# Side-chain replacements in a minibinder against a Kribbella DUF4397 protein

The target was a DUF4397 domain-containing protein from Kribbella.

Target sequence: MDGQDSGVPVDAVRAGPGQFRLAAERVEIDLLFATGGQTFRVISRPVDIGSGRYLVTVAVVAGPGAGSQLTVQVQVGSRLNRGRP

Starting minibinder sequence: SIKADDLADLFGDMKPKKDGKKSVGMATKSKSKADAEKAKEAMVKVMKEVGGGKLVDLDNITEDQLKEFREKLEKYFKDNNIKVTIIFIVRYN

Here is the predicted structure of the unmutated complex.
């Protein structure tokens, strides 16, 4: 009986309090996430631009720049904070 | 206001795939959803033009391709009255 010695799931290693790893199926309208002191909401249909990147339009809903909109790239696998309640 | 550093985590680990190549992260800021959507469409169109009909690989872009991308994107925004501020983040070795 061997193999249980390494037992660390990859998903468990990446998790932190209030963070999540961005999965492709989560890149959709109304996704709420925080980074760089801002909170963002995805407000348009994402475009797959290859290499694990999606092009999305987001609204800044809290923090610097609140009330503005951006088109940004998001990388699948990025560690982002969950949006504030 | 929003700065390039504020967006860094969205781009993940930006690293060029080969020596002599660059990796580009980009965003546009606007006051309207309409302009943001037009910017999204323009970025896709310009990526295809620079990529010879397919989307240019933003993790494996040459200096000449980056120059062409910037110039064409700025021209598209000007020609179509798309009111945005463009933010680029470029990594190279």
């Amino acid at each position: 009986m061997d193999g249980q010695d390494s037992g660390v799931p990859v998903d468990a290693v990446r998790a932190g309090p209030g963070q999540f790893r961005l999965a492709a199926e989560r890149v959709e309208i109304d996704l709420l996430f925080a980074t760089g002191g801002q909170t963002f909401r995805v407000i348009s249909r994402p475009v797959d631009i290859g290499s694990g990147r999606y092009l999305v339009t987001v609204a800044v809903v809290a923090g610097p720049g609140a009330g503005s909109q951006l088109t940004v790239q998001v990388q699948v696998g990025s560690r982002l904070n969950r949006g504030r309640p | 206001s929003i700065k390039a550093d504020d967006l860094a985590d969205l781009f993940g680990d930006m690293k060029p795939k080969k020596d002599g190549k660059k990796s580009v992260g980009m965003a546009t800021k606007s006051k309207s959803k309409a302009d943001a959507e037009k910017a999204k469409e323009a970025m896709v169109k310009v990526m295809k033009e620079v990529g010879g009909g397919k989307l240019v690989d933003l993790d494996n872009i040459t200096e000449d391709q980056l120059k062409e991308f910037r110039e064409k994107l700025e021209k598209y925004f000007k020609d179509n009255n798309i009111k945005v501020t463009i933010i680029f983040i470029v990594r190279y070795n």

All structures and changes in binding described here were predicted by computation, not measured.

1. The first variant changed binder Phe11 to Arg and Glu37 to Lys. Phe11 had rested against target Gln73, and Glu37 had hydrogen-bonded to target Ser44 and Thr57. The predicted loss was large, and the starting design remained the current lead. No reliable bound arrangement emerged, so neither replacement could be singled out.

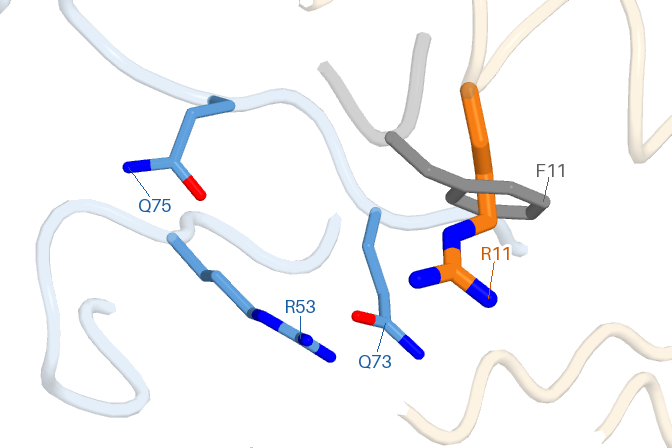
Binder Phe11 to Arg, with the old side chain in gray, the new one in orange, and target Arg53, Gln73 and Gln75 in blue. Throughout, dashed lines are the polar contacts of just the one model drawn; some don't hold up in repeat predictions, and the text doesn't count them.

2. Binder Lys31, a loop residue grazing target Gln69, became Ser. Predicted binding was essentially unchanged, and the replacement was not kept. Serine made equally little contact, suggesting that this side chain contributed little.

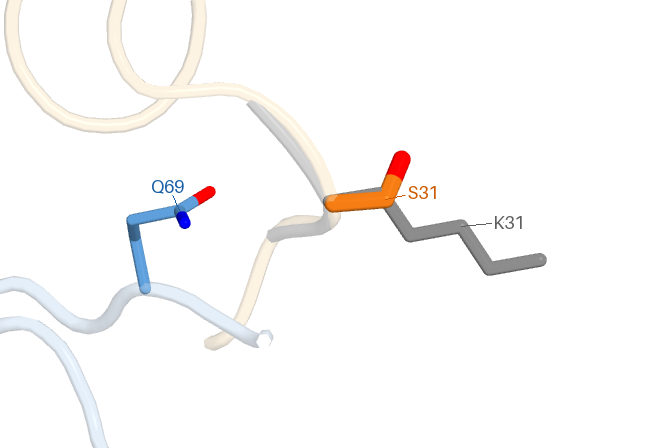
Binder Lys31 to Ser beside target Gln69.

3. Binder Asp59, which formed a salt bridge from a loop to target Arg53, became Glu. No appreciable change was predicted, and Asp stayed. Glutamate preserved the bridge and packed against the arginine, although binder Ser23 lost its hydrogen bond there. Either acid seemed adequate.

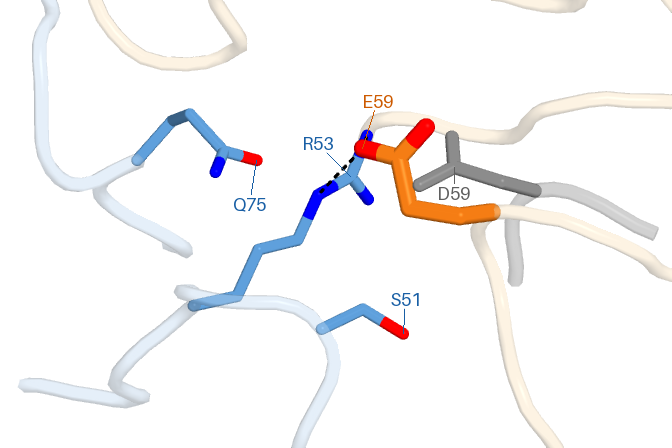
Binder Asp59 to Glu with target Ser51, Arg53 and Gln75.

4. This variant paired binder Leu10 to Phe with Lys40 to Thr. Leu10, in the first helix, had packed against target Phe33, Thr35, Val72, Val74 and Leu80. Lys40, in the second, had hydrogen-bonded to target Ser44 and the Arg45 backbone while lying against Val47, Leu55 and Thr71. The pair was expected to hurt and was dropped. The new ring reached target Phe40 but lost Val74 and Leu80, and threonine, probably too short, retained only target Leu55.

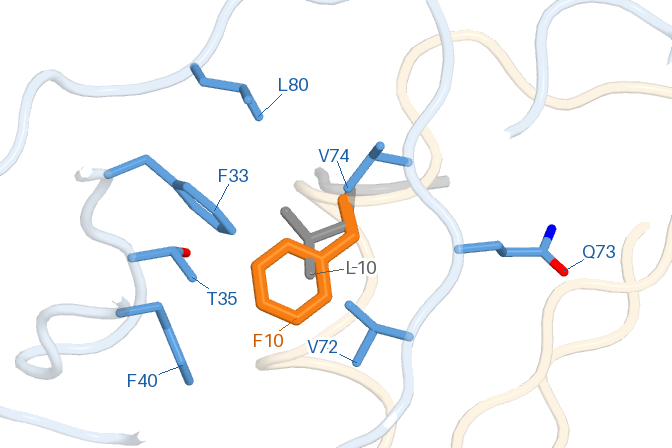
Binder Leu10 to Phe among target Phe33, Thr35, Phe40, Val72, Val74 and Leu80.

5. In the first strand, binder Met26 became Val and Ser30 became Thr. Met26 had only skimmed target Thr71, Val72 and Gln73, while Ser30 had paired its backbone with target Gln69. A large predicted gain made this variant the current lead. Val26 formed a backbone hydrogen bond to target Gln73, and Thr30 kept the pairing. Both new residues are beta-branched and favor strands, so together they may have steadied the binder strand against the target's.

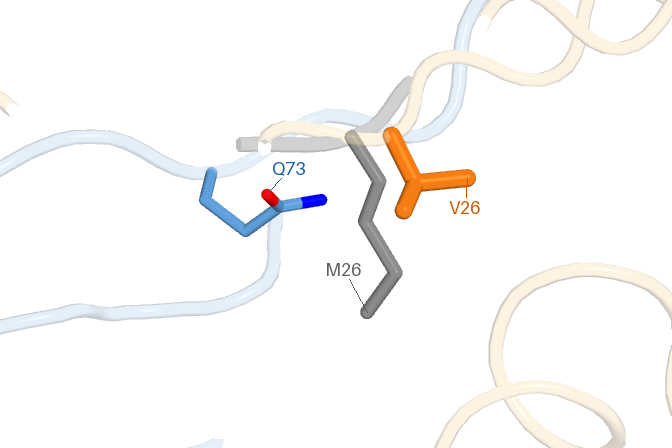
Binder Met26 to Val beside target Gln73.

6. Binder Asp9, in the first helix against target Gly36, became Leu, and Thr28, whose backbone paired with target Thr71, became Trp. The combination brought a predicted loss and was set aside. Leucine merely brushed target Thr35. Tryptophan kept the pairing, hydrogen-bonded to target Thr71 and packed against it and Leu55, but binder Ile2, Asp6 and Lys29 lost contacts, perhaps because the binder had shifted.

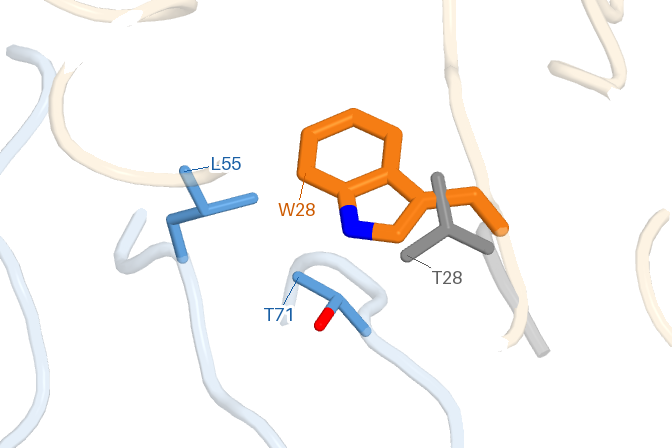
Binder Thr28 to Trp with target Leu55 and Thr71.

7. Binder Val24, a strand residue with a backbone hydrogen bond to target Arg53, became Ala. This was expected to hurt, so Val was retained. The bond survived, and the local contacts did not explain the result. Alanine may have supported the strand less well.

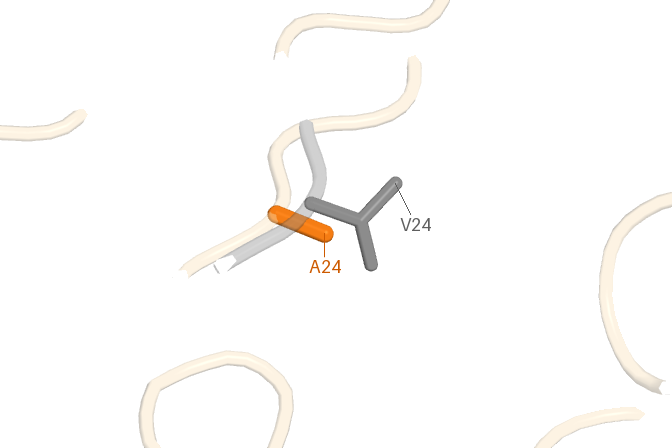
Binder Val24 to Ala, with no target residue near enough to be drawn.

8. The next replacements were binder Phe11 to His and Lys33 to Phe. Phe11 had packed against target Val72 and Gln73, and Lys33, in the second helix, had touched target Ile43 and hydrogen-bonded to its backbone. A loss was predicted, and neither was adopted. Histidine bonded to the target Gln73 backbone but left Val72. The phenylalanine lay against target Ile43 and Thr57 and made a backbone bond to Gln69, but could not supply lysine's hydrogen bond. Either exchange could have been costly.

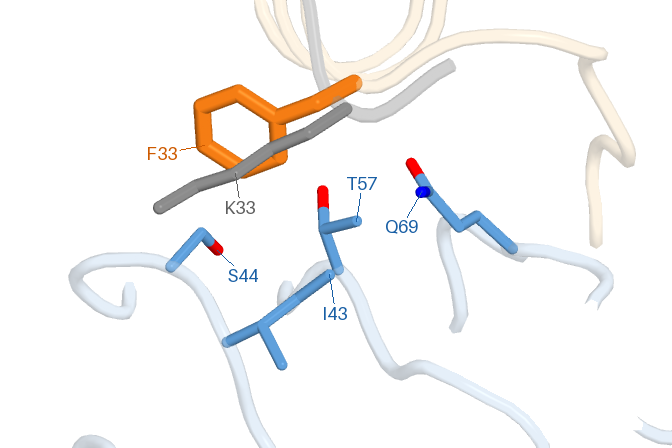
Binder Lys33 to Phe with target Ile43, Ser44, Thr57 and Gln69.

9. Binder Asp9, still against target Gly36, was changed to Leu on its own. The effect on predicted binding was negligible, and Asp stayed. Leucine only grazed target Thr35 and Gly36. This pointed to Trp28 as the likelier cause of the loss in variant 6, possibly through its bulk.

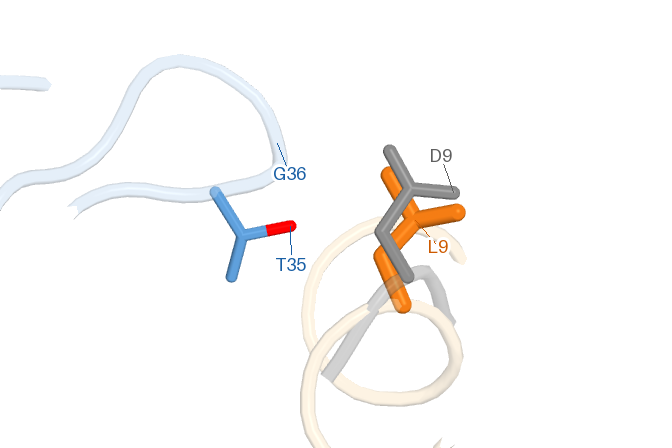
Binder Asp9 to Leu near target Thr35 and Gly36.

10. Binder Lys29 and Lys40 both became Gln. Lys29, in the strand, had lain against target Ser68 and Leu70, while Lys40 still bonded to target Ser44 and Arg45. The pair was expected to help and became the current lead. Gln29 added a hydrogen bond to target Ser68. Gln40 lost target Val47 but kept lysine's other partners and bonded to both the side chain and backbone of Thr57. An amide both donates and accepts hydrogen bonds, which probably suited these polar sites, though the two contributions were not separated.

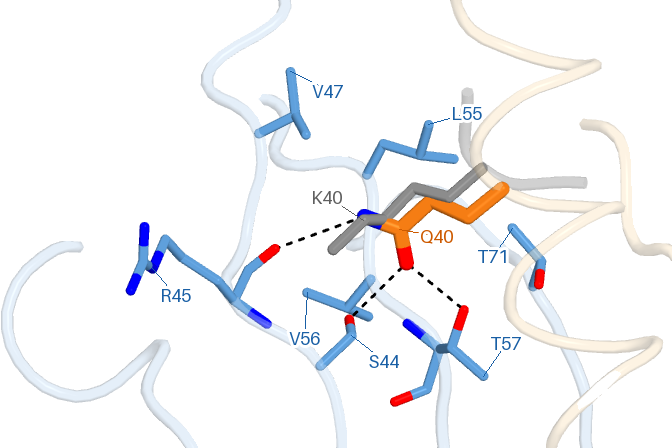
Binder Lys40 to Gln with target Ser44, Arg45, Val47, Leu55, Thr57 and Thr71.

11. Binder Leu10, packed against target Phe33, Thr35 and Val72, became His, and loop residue Ser32, with a backbone bond to target Gln69, became Asn. The result was a predicted loss, and both were discarded. Histidine hydrogen-bonded to target Thr35 but gave up Phe33, Val72 and a backbone bond with Gln75, while asparagine scarcely reached Gln69. A polar ring probably fitted the hydrophobic patch poorly.

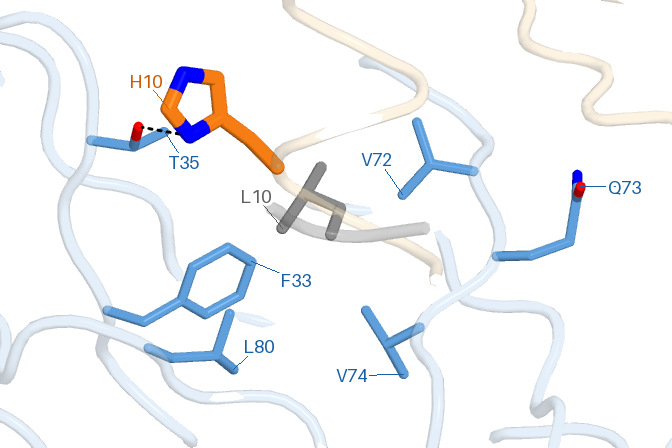
Binder Leu10 to His near target Phe33, Thr35 and Val72.

12. Binder Met14, a loop residue in slight contact with target Arg53, became Gln, and Gln40, bonded to target Ser44, Arg45 and Thr57, became Asn. These replacements were expected to hurt and were not kept. Gln14 only brushed target Gln75. Asn40 held target Thr57 and Thr71 but lost Ser44, Arg45 and Leu55, suggesting that the shorter amide could not span the site.

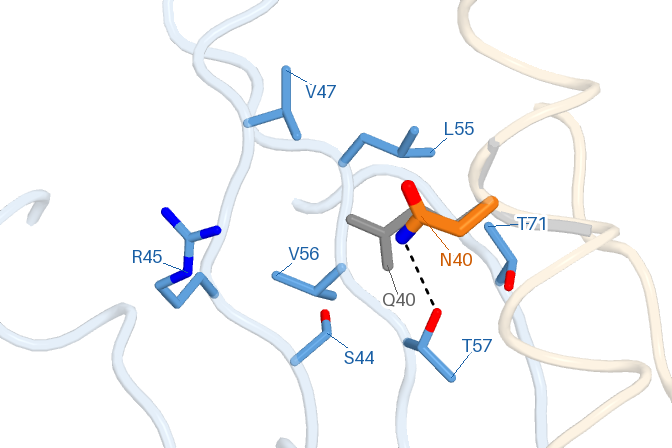
Binder Gln40 to Asn with target Ser44, Arg45, Leu55, Thr57 and Thr71.

13. Binder Asp6 and Asp59 both became Glu. Asp6, in the first helix, had lightly touched target Thr35, Gly36 and Gln38, and Asp59 had paired with target Arg53. A predicted loss left the current lead in place. Glu6 packed against target Pro64 and Glu59 kept the salt bridge, but binder Lys17, Ser23 and Val24 lost hydrogen bonds to target Ser51 or Arg53. Glu59 alone had been neutral, which cast suspicion on Glu6, although that test used an earlier design.

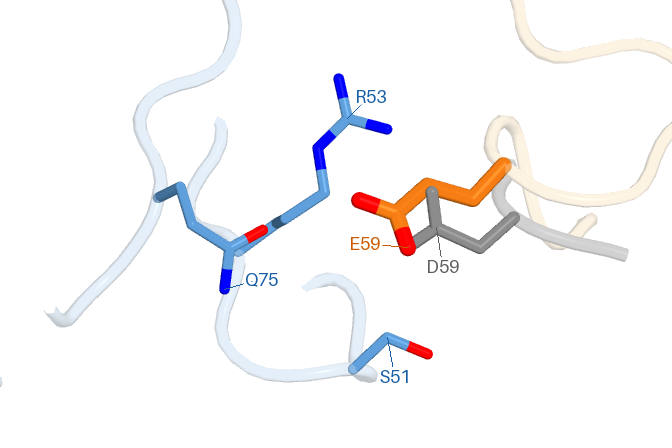
Binder Asp59 to Glu near target Ser51, Arg53 and Gln75.

14. Binder Thr28, paired through its backbone with target Thr71, became Ile. This replacement was expected to help, and the variant became the current lead. The contacts were unchanged and offered no explanation. Isoleucine may have preserved the strand preference while adding hydrophobic surface without tryptophan's bulk.

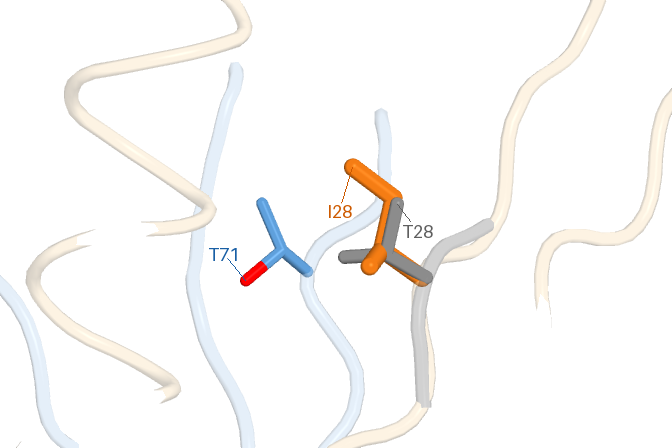
Binder Thr28 to Ile beside target Thr71.

15. Binder Met14, grazing target Arg53, became Glu, and strand residue Ala27, grazing target Thr71 and Val72, became Tyr. Together they gave a predicted loss and were dropped. Glu14 had no lasting target contact. Tyrosine packed against target Val72, but binder Phe11 left target Gln73 and two hydrogen bonds disappeared elsewhere, possibly because the ring crowded the interface.

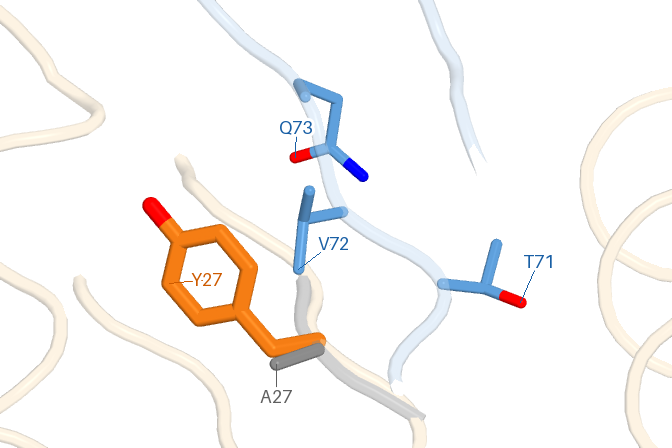
Binder Ala27 to Tyr with target Thr71, Val72 and Gln73.

16. Binder Gly12, in a loop just touching target Gln75 and Ser78, became His, and Ala36, in the second helix against target Gln69, became Asn. The variant was expected to hurt and was not adopted. Histidine found no steady partner, whereas asparagine bonded to target Gln69 and touched Thr57. Binder Asp9 lost its bonds to target Thr35 and Ser78. The loop may have needed glycine's flexibility, or the helix alanine's stability.

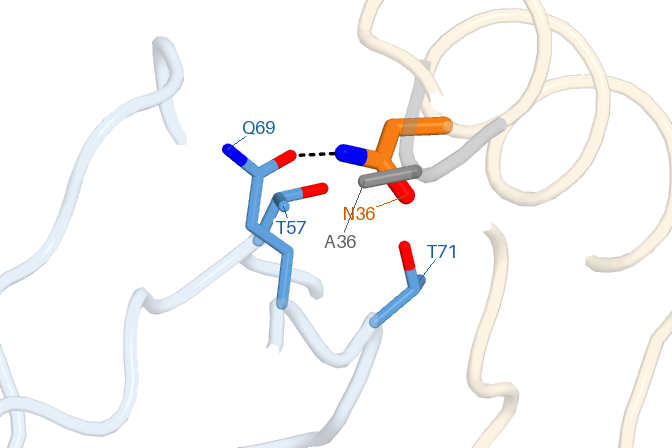
Binder Ala36 to Asn with target Thr57, Gln69 and Thr71.

17. Binder Gln40, bonded to target Ser44, Arg45 and Thr57, became Glu, as did loop residue Asp57, which had hydrogen-bonded to target Ser51. A loss was predicted, so the current lead stood. Glu40 kept the bonds to the target's Ser44 and Thr57 side chains but lost those to the backbone, probably because a carboxylate cannot donate hydrogen bonds. Glu57 lost its bond to target Ser51, which may also have mattered.

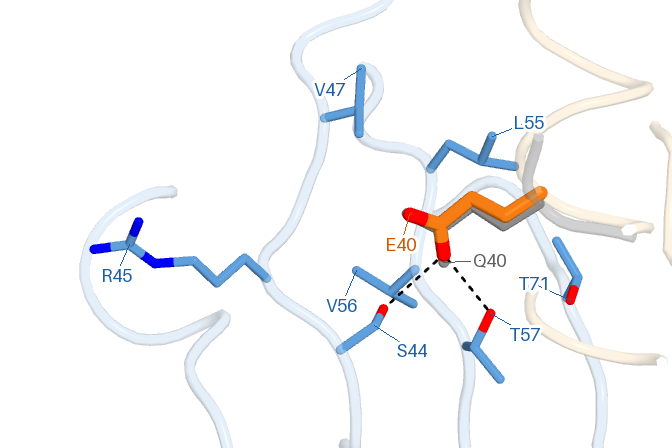
Binder Gln40 to Glu with target Ser44, Arg45, Leu55, Thr57 and Thr71.

18. Binder Thr30, which held target Gln69 through backbone pairing and a further hydrogen bond, became Phe. This was expected to hurt, and Thr was retained. The ring packed against target Thr57, Gln69, Leu70 and Thr71, but both polar links vanished. The added packing apparently did not repay the disrupted strand pairing.

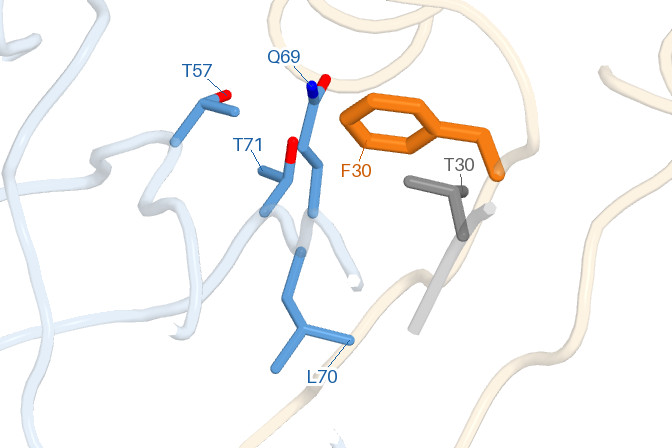
Binder Thr30 to Phe with target Thr57, Gln69, Leu70 and Thr71.

The best design overall was variant 14, carrying Met26 to Val, Thr28 to Ile, Lys29 to Gln, Ser30 to Thr and Lys40 to Gln. It showed a large predicted gain over the start and a confidently modelled interface.

Final sequence: SIKADDLADLFGDMKPKKDGKKSVGVAIQTKSKADAEKAQEAMVKVMKEVGGGKLVDLDNITEDQLKEFREKLEKYFKDNNIKVTIIFIVRYN

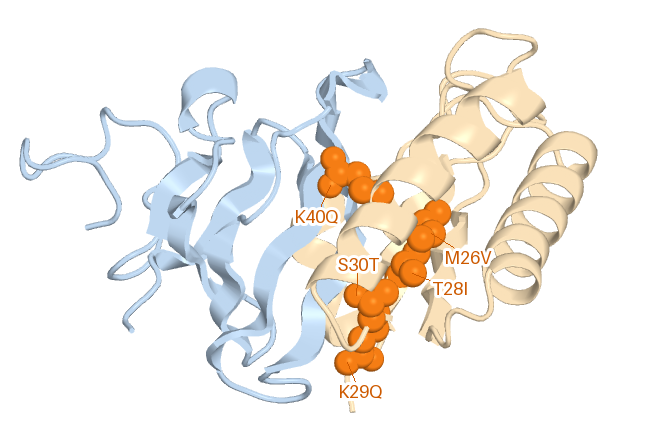
The final complex, with the target in pale blue, the binder in pale orange and side chains that differ from the start as orange spheres.

The predictions favored a binder strand running along target Gln69 to Gln73, with compact beta-branched residues at binder positions 24, 26, 28 and 30, and glutamine at 29 bonding to target Ser68. At binder position 40 they favored glutamine, long enough and able to donate hydrogen bonds across target Ser44, Arg45 and Thr57. The favored design also kept binder Leu10 against target Phe33 and Val72, Phe11 against target Gln73, and an acid at 59 opposite target Arg53. Much of this rested on paired replacements, so individual contributions remained uncertain. The predictions argued against large aromatic rings at binder positions 27, 28 and 30, shorter or acidic residues at 40, and polar replacements at 10 and 11, even where these made new contacts.